The target is a RimJ/RimL family protein N-acetyltransferase from Granulicella aggregans, and the binder is an antibody Fv. The site spans several helices and the chain's C-terminal tail.

Target sequence: MHIRNAKQEDIPHIVRLEHRHEFHTFIGTWPEAKHAKTFADEDSAYLVVEDDEQEVVGYAILLGVASTDQSIELKRVVISAPGQGHGKQLLHFIANRVFNEYKAHRLFLDVYETNPRAKHVYATFGFAVDGVLREAAFRDGHFYSMTLMSILDREYHARHSTGA

Starting design: VH: QVQLVQSGAEVKKPGASVKVSCKASGYTFLNHAIHWVRQAPGQGLEYMGWILPKYGLTNYAQKFQGRVTMTRDTSISTVYMEVRRLRSDDTAVYYCATSLETTSVWGQGTLVTVSS VL: DIVMTQSPSSLSASVGDRVTITCRASQNGPINVHWYQHEPGKAPKLLIYAADLLGGGVTSRFSGSGSGTDFTLTISTLQPEDFATYYCLQVSKNPFTFGGGTKVDIK

Predicted complex (target, then binder):
Amino acid sequence: MHIRNAKQEDIPHIVRLEHRHEFHTFIGTWPEAKHAKTFADEDSAYLVVEDDEQEVVGYAILLGVASTDQSIELKRVVISAPGQGHGKQLLHFIANRVFNEYKAHRLFLDVYETNPRAKHVYATFGFAVDGVLREAAFRDGHFYSMTLMSILDREYHARHSTGA
Amino acid sequence: QVQLVQSGAEVKKPGASVKVSCKASGYTFLNHAIHWVRQAPGQGLEYMGWILPKYGLTNYAQKFQGRVTMTRDTSISTVYMEVRRLRSDDTAVYYCATSLETTSVWGQGTLVTVSS
Amino acid sequence: DIVMTQSPSSLSASVGDRVTITCRASQNGPINVHWYQHEPGKAPKLLIYAADLLGGGVTSRFSGSGSGTDFTLTISTLQPEDFATYYCLQVSKNPFTFGGGTKVDIK
């Protein structure tokens, strides 16, 4: 598994991966034009995950990387091959990027109520619950609540590996 | 390349204090906690606490609260762990470590012997 | 404090054996657990982090599993260099705490 900065040519692959049926109730989706616009924004960062054959099998989106509040959002994390530890490895990479390269104070995210597995992964990593966003997402005619979670730089550095 | 080098062995009497140093190199010293772990003869590993050099922020295990002080000198990338009011059961090898996961680097250990 | 109860406290095994060591946390909740190998006179060596991820440079005959309060370290085919003491460590709540250790001896 290899994690790298995305290139513009990755956007169509990201869109195909995002719209796969197995993710339908766990992530939001954006049309390709919104991905292209967000990718070009200096306040955003895209990461892609490649397998050993260099195929794109996952991606992540960070928002607010230039924020003066030093608070970065992990907007989306998608892995197409679950059960191989790729999600945990990607989370460790993201947190290292956020706290050691971007030098943020806070990393936060929201988790759909339909995804208790992701909530558990984040809690085990050290994210704390900030609150519940009541019915904050609308998807396929249904409203979903989301759990807002965050980890602070001092909490990260007390628990996790040094960056290279 | 990441390296932790600890100060040498010490022999102390009960009631004294000991201050063990741990000098770090090969990484960004300010941004990562240094952890302290000890092992008494015939015993298991015992977690003592951590210091985050950037803020001087510390956390001590309850057993050591009030007797242990961790400090740092950022100009020489060094942390210090001091145990006061030593007892014979503080005889142990004391280790510092940079991280507890992925690439875990430990100091060589410092034997502290407390005897009358 | 979270108490990590490790079992067995010791075992005897032969080269080639499959070895299983368990660790149980005293409190419910998300528990992040690491596994260490320790030989007296040497610094501890990380084997497994985040319950099931292999440490850097660690042979794949070591594996970890578990969630909730119950965690397992497995050595699939014991080798001569694996006779050591093994520790779990929880890093979820301060203070971090080690299990009592499992000494693996030659039979």
């Amino acid at each position: 598994m290899h994690i790298r900065n995305a290139k513009q040519e990755d956007i169509p692959h990201i869109v195909r991966l995002e719209h796969r049926h197995e993710f339908h109730t766990f992530i939001g989706t954006w049309p390709e034009a919104k991905h292209a616009k967000t990718f070009a924004d200096e306040d955003s960062a895209y990461l892609v995950v490649e397998d050993d054959e260099q195929e794109v099998v996952g991606y992540a989106i960070l928002l607010g990387v230039a924020s003066t509040d030093q608070s970065i959002e992990l907007k989306r994390v998608v892995i197409s091959a679950p059960g191989q530890g790729h999600g945990k490895q990607l989370l460790h990479f993201i947190a290292n990027r956020v706290f050691n390269e971007y030098k943020a104070h806070r990393l936060f995210l929201d988790v759909y109520e339909t995804n208790p597995r992701a909530k558990h992964v984040y809690a085990t990593f050290g994210f704390a619950v900030d609150g519940v966003l009541r019915e904050a997402a609308f998807r396929d005619g249904h409203f979903y609540s989301m759990t807002l979670m965050s980890i602070l730089d001092r909490e990260y550095h007390a628990r996790h590996s040094t960056g290279a | 390349q990441v390296q932790l080098v600890q100060s040498g062995a010490e022999v102390k009497k009960p009631g004294a204090s000991v201050k063990v140093s741990c000098k770090a190199s090969g990484y960004t010293f300010l941004n990562h906690a240094i952890h302290w772990v000890r092992q008494a003869p015939g015993q298991g590993l015992e977690y003592m606490g951590w210091i985050l050099p950037k803020y001087g922020l510390t956390n001590y295990a309850q057993k050591f609260q009030g007797r242990v002080t961790m400090t740092r000198d950022t100009s020489i990338s060094t942390v210090y762990m001091e145990v006061r009011r030593l007892r014979s059961d503080d005889t142990a090898v004391y280790y510092c470590a940079t991280s507890l996961e992925t690439t875990s680097v430990w100091g060589q250990g410092t034997l502290v012997t407390v005897s009358s | 404090d979270i108490v990590m109860t490790q079992s067995p406290s010791s075992l005897s095994a032969s080269v080639g054996d499959r070895v299983t060591i368990t660790c149980r946390a005293s409190q419910n909740g998300p528990i992040n657990v690491h596994w260490y190998q320790h030989e007296p006179g040497k610094a501890p060596k990380l084997l497994i982090y985040a319950a099931d991820l292999l440490g850097g440079g660690v042979t794949s005959r070591f594996s970890g599993s578990g969630s909730g309060t119950d965690f397992t370290l497995t050595i699939s085919t014991l080798q001569p260099e694996d006779f050591a003491t093994y520790y779990c460590l929880q890093v979820s709540k301060n203070p971090f705490t080690f299990g009592g250790g499992t000494k693996v001896d030659i039979k």

Antibody residues carry H: or L: for the heavy or light chain and are numbered sequentially along each; target residues have no prefix. The heavy chain starts against the helix from Asp153 to Arg159 and the tail beyond, while the light chain mainly covers Lys88, Gln89, His92, Ala123 and Thr124. All structures and binding effects here come from computation, with nothing measured.

Round 1 tries H:S99G in CDR-H3, which is predicted to improve binding greatly and becomes the running best. The serine only grazes His160, Ser161 and Thr162, and the glycine just brushes Ser161. No new contact explains the gain, though glycine may give the loop room or flexibility to settle against the tail.

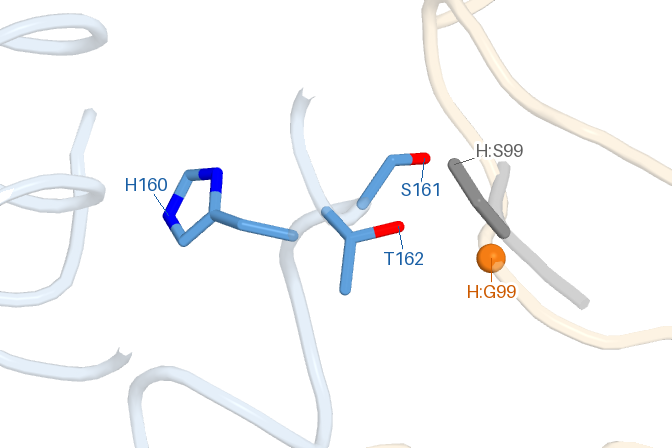
H:S99G beside His160, Ser161 and Thr162, with the old side chain gray, the new one orange and target residues blue. These views use one predicted model apiece and draw its polar contacts as dashes; the text counts only contacts that most of the models share.

In round 2, H:L52D is predicted to impair binding and is dropped. This CDR-H2 leucine lies against Arg154 and His157, whereas aspartate hardly reaches Arg154 and forms no salt bridge. The arginine seems to serve here as a packing surface, through the carbon portion of its side chain.

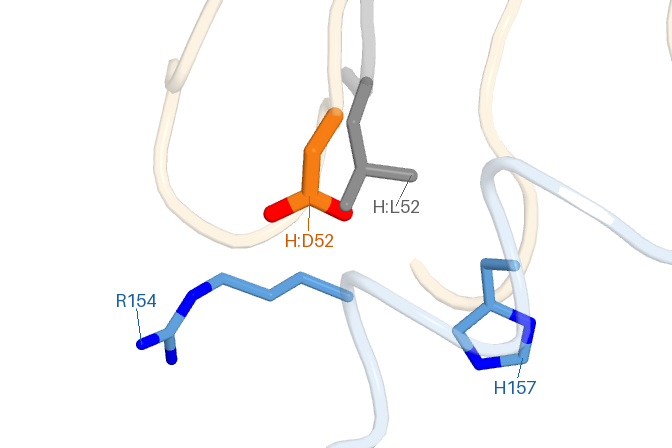
H:L52D with Arg154 and His157.

Round 3 brings H:W50V, also in CDR-H2, and predicted binding suffers badly. Tryptophan rests on Ala158, but valine makes no lasting contact. H:Leu52 picks up Ala158 while H:Leu57 loses Arg154. Reaching so small a target residue probably takes a large ring, and the tryptophan stays.

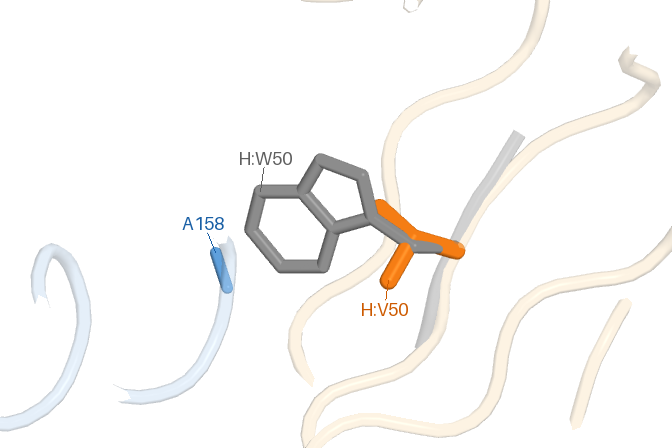
H:W50V with Ala158.

Round 4 combines H:N31D/H:H32S/H:Y55Q, which is predicted to improve binding and becomes the running best. In CDR-H1, H:Asp31 keeps the backbone hydrogen bond to His157 and adds a salt bridge to Lys103, while H:Ser32 gives up the histidine's packing on Thr162. In CDR-H2, H:Gln55 loses the tyrosine's hydrogen bond to Asp153 and its packing on Asp153 and Arg154, and H:Lys54 loses a salt bridge to Asp153. The new charge pair is a plausible benefit, but no single substitution can be credited.

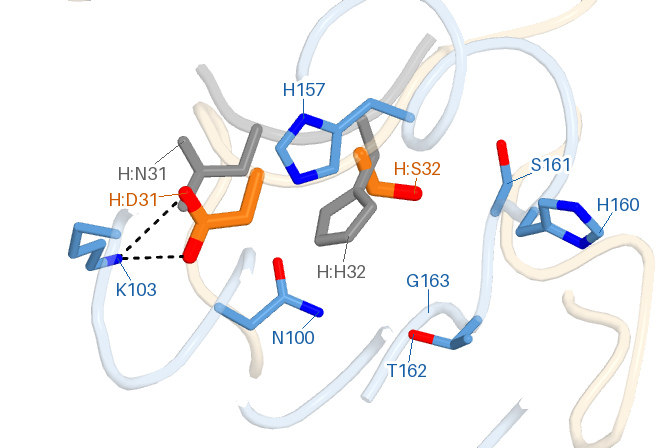
H:N31D/H:H32S with Asn100, Lys103, His157 and His160 through Gly163.

With H:G99R in round 5, the prediction is for greatly impaired binding. Arginine does press on Ser161 and form a backbone hydrogen bond with Thr162, but H:Glu101 loses both its hydrogen bond and its packing with His160. Glycine, which is retained, outperforms serine and arginine alike, suggesting that a side chain here interferes with the loop's fit.

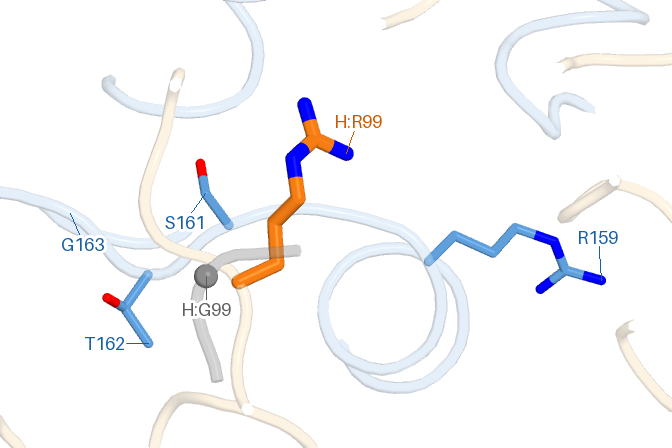
H:G99R with Arg159, Ser161, Thr162 and Gly163.

Round 6 moves to CDR-L1, where L:P30I is predicted to impair binding and is set aside. Isoleucine covers Ala123 and Thr124 just as proline does, and H:Lys54 even regains its salt bridge, so the contacts don't explain the loss. Proline's rigid ring may help shape the loop.

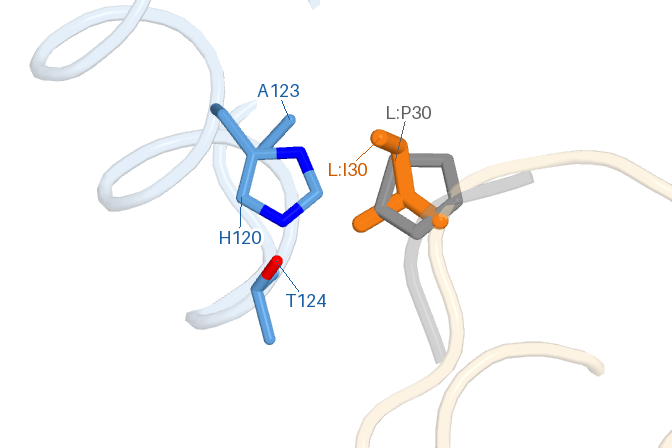
L:P30I with His120, Ala123 and Thr124.

Round 7 tests L:P30K, and this too is expected to impair binding. Lysine lies along His120 and Ala123, leaving Thr124 and finding no charged partner. Proline remains, and both replacements fit the idea that its shape matters.

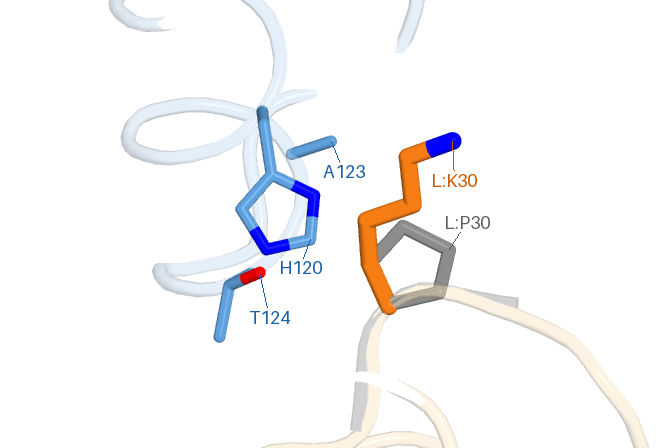
L:P30K with His120, Ala123 and Thr124.

H:K54D, in round 8, is predicted to impair binding and is discarded. The CDR-H2 lysine only skims Asp153 in the running best, and aspartate has no stable contact at all. Placing a negative charge near Asp153 probably turns a mild attraction into repulsion.

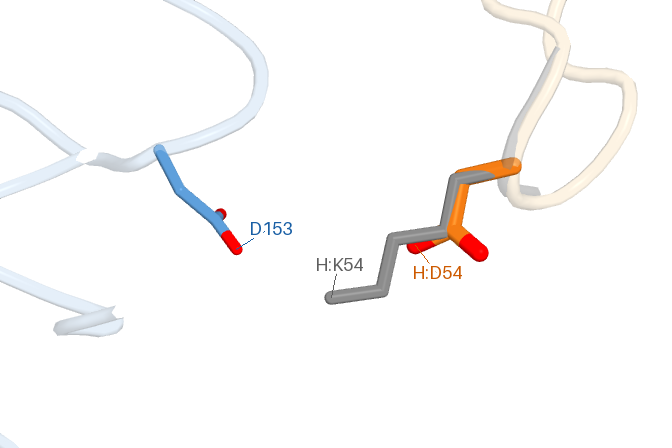
H:K54D with Asp153.

Round 9 makes H:T103D/L:L53A/L:V91Y, and the set is predicted to impair binding severely, so none is kept. In CDR-H3, H:Asp103 touches the tail only lightly, like the threonine before it. In CDR-L2, L:Ala53 surrenders the leucine's packing on Lys88 and Gln89. In CDR-L3, L:Tyr91 leans on Arg159, which valine hardly reaches. Losing the leucine is a reasonable suspect, but the three effects can't be separated.

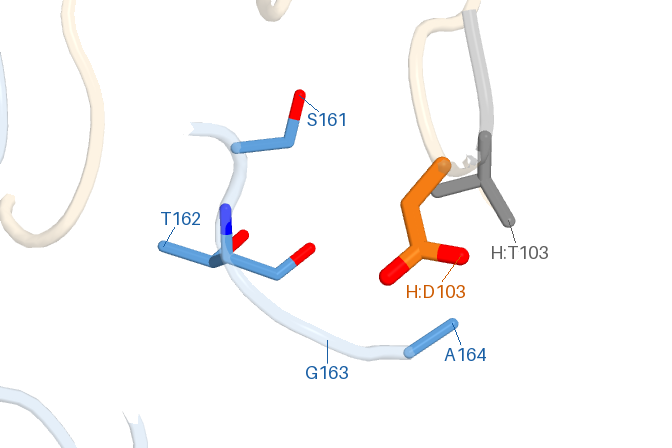
H:T103D with Ser161, Thr162, Gly163 and Ala164.

In round 10, L:F96L in CDR-L3 brings a large predicted impairment. Phenylalanine sits against Ala158 and Arg159, and leucine holds on to neither. Being hydrophobic is apparently not enough without the ring's reach and flat face, so phenylalanine stays.

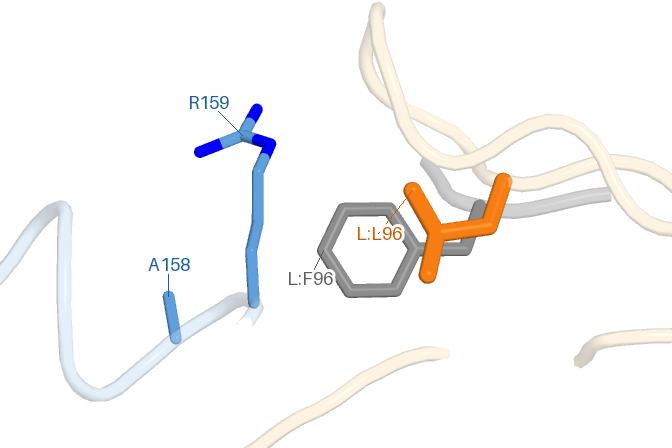
L:F96L with Ala158 and Arg159.

Round 11 tries L:V91L, which is predicted to impair binding and is not adopted. Both side chains make only glancing contact with Arg159, leaving no clear explanation at the interface. Compact valine may simply fit the antibody's own loop better.

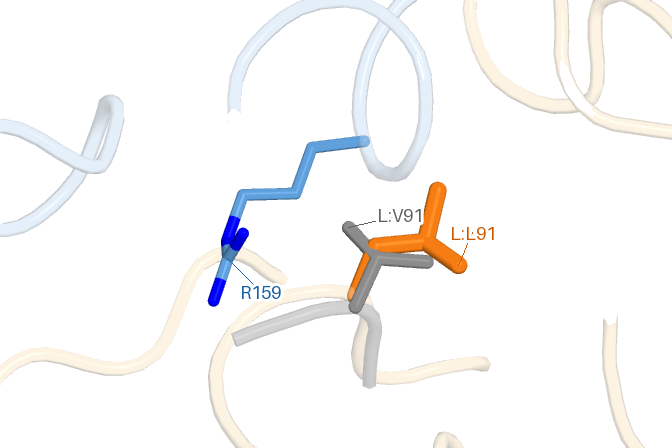
L:V91L with Arg159.

For L:L53Y in round 12, the prediction is again impaired binding. Tyrosine hydrogen bonds to the target backbone at Gly85 and Gln89 and still lies against Lys88, but the packing on Gln89 goes, as does that of L:Tyr49 on His92. Leucine is kept, its close fit seemingly worth more than the added hydrogen bonds.

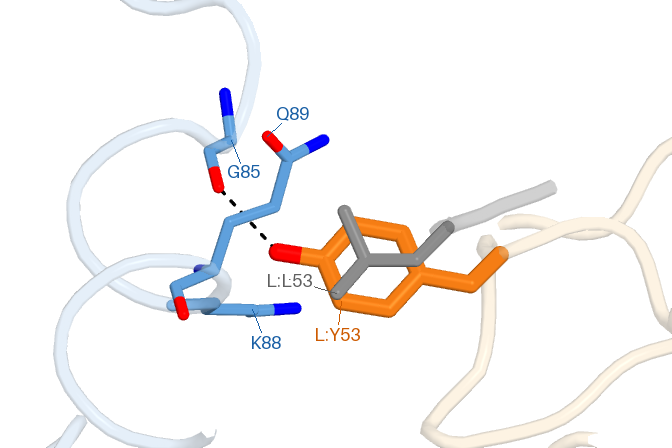
L:L53Y with Gly85, Lys88 and Gln89.

Round 13 introduces H:Y27F in CDR-H1 and leaves predicted binding about the same. The tyrosine has no persistent contact, while phenylalanine meets Gly163. H:Val2 also reaches Ala164, and backbone hydrogen bonds appear from H:Asp31 to Ser161 and from L:Val91 to Arg159. These additions bring no clear benefit, and the running best stands.

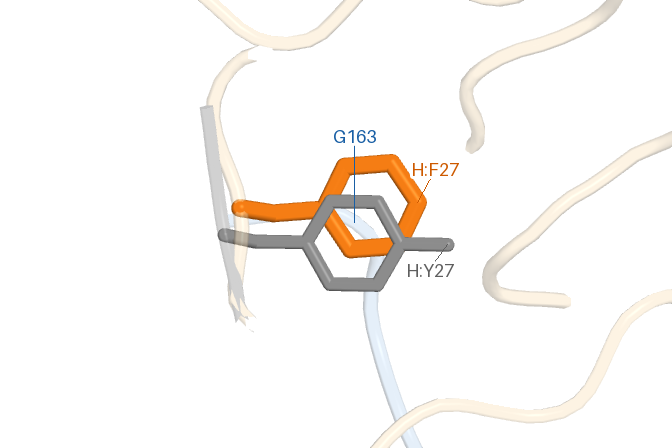
H:Y27F with Gly163.

L:Y49Q, a framework substitution in round 14, is predicted to impair binding and is dropped. The tyrosine ring lies against His92, which glutamine scarcely touches. A new hydrogen bond from H:Thr103 to Ser161 apparently does not make up for the lost ring.

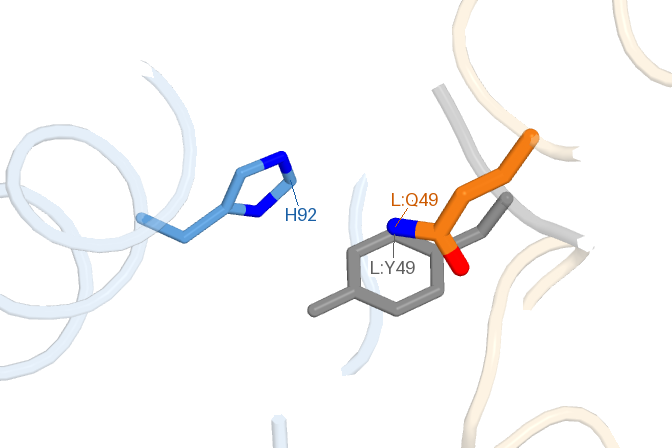
L:Y49Q with His92.

Round 15 makes H:E101D in CDR-H3, which is predicted to improve binding and is carried forward. Glutamate packs and hydrogen bonds with His160 and has a backbone bond to Ser161. Aspartate keeps both partners and adds side-chain hydrogen bonds to His92 and Ser161. Nearby, the backbones of H:Leu100 and H:Thr103 bond to Ser161, and H:Thr102 settles on His92. The shorter acid probably draws the whole loop into a closer fit.

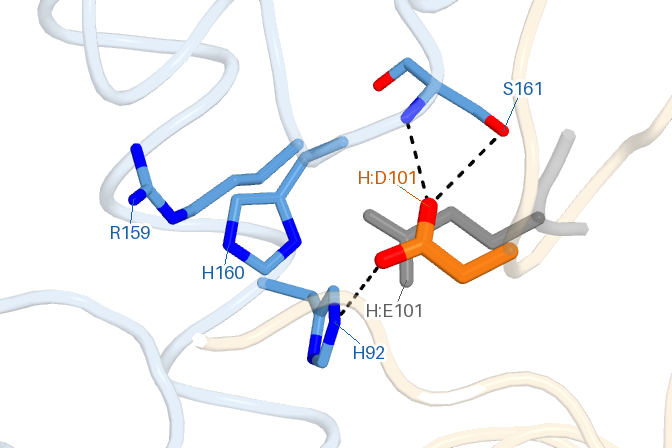
H:E101D with His92, Arg159, His160 and Ser161.

In round 16, L:Y49F is predicted to make little difference, and tyrosine stays. Phenylalanine preserves the contact with His92, while H:Asp31 gains packing on Thr162 and H:Thr102 loses it on His92. Together with the glutamine result, this suggests that the ring matters and its hydroxyl is dispensable.

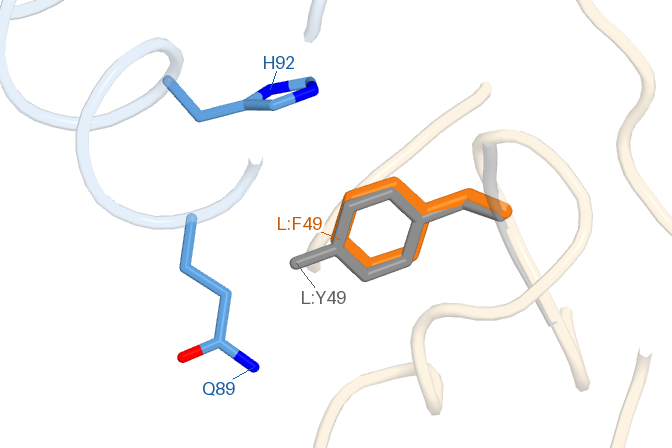
L:Y49F with Gln89 and His92.

Round 17 applies H:S32H/H:D101E/L:N32D, which is predicted to impair binding and is not kept. The antibody shifts on the target. H:His32 hydrogen bonds to Ser161, which the serine does not, but H:Glu101 trades the aspartate's network for a backbone bond with Ala164, and the neighboring CDR-H3 contacts from round 15 disappear. In CDR-L1, L:Asp32 still rests on Thr124 but loses the asparagine's hydrogen bond to its backbone. The disrupted network agrees with round 15, though any of the three could contribute.

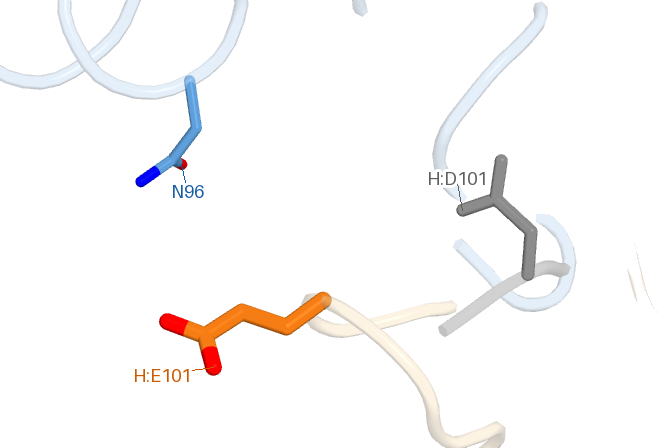
H:D101E with the target's Asn96, showing the old binder laid onto the new pose.

The best design overall comes from round 15 and carries H:N31D/H:H32S/H:Y55Q/H:S99G/H:E101D. It is predicted to bind far better than the start, with a confidently modelled interface.

Final design: VH: QVQLVQSGAEVKKPGASVKVSCKASGYTFLDSAIHWVRQAPGQGLEYMGWILPKQGLTNYAQKFQGRVTMTRDTSISTVYMEVRRLRSDDTAVYYCATGLDTTSVWGQGTLVTVSS VL: DIVMTQSPSSLSASVGDRVTITCRASQNGPINVHWYQHEPGKAPKLLIYAADLLGGGVTSRFSGSGSGTDFTLTISTLQPEDFATYYCLQVSKNPFTFGGGTKVDIK

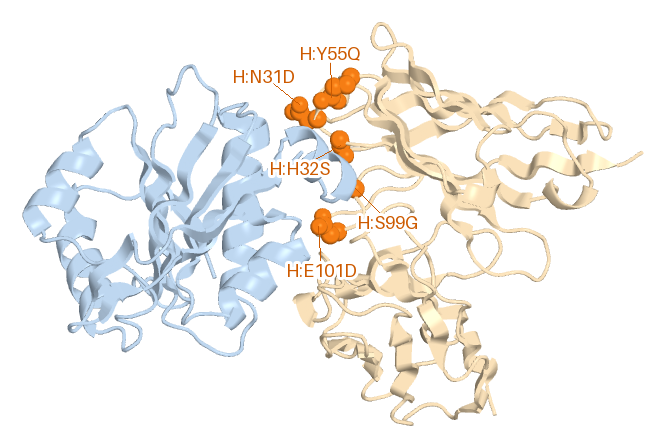
The final complex, with the target pale blue, the binder pale orange and side chains that differ from the start as orange spheres.

Against this target, the predictions favor a CDR-H3 that fits closely to His92, His160 and Ser161, with glycine at H:99 and a short acid at H:101. They favor aromatic rings at H:50 and L:96 around Ala158, and tyrosine or phenylalanine at L:49 against His92. Leucine suits H:52, beside Arg154 and His157, and L:53, beside Lys88 and Gln89, while proline is preferred at L:30 and valine at L:91. Acids at H:31 and L:52 pair with Lys103 and Lys88 in the model, although neither is tested alone.

The predictions argue against bulk at H:99, replacing those rings with smaller or nonaromatic side chains, and aspartate at H:52 or H:54. Extra contacts alone are a poor guide, especially when they come at the expense of the existing packing or the hydrogen bonds around His160 and Ser161.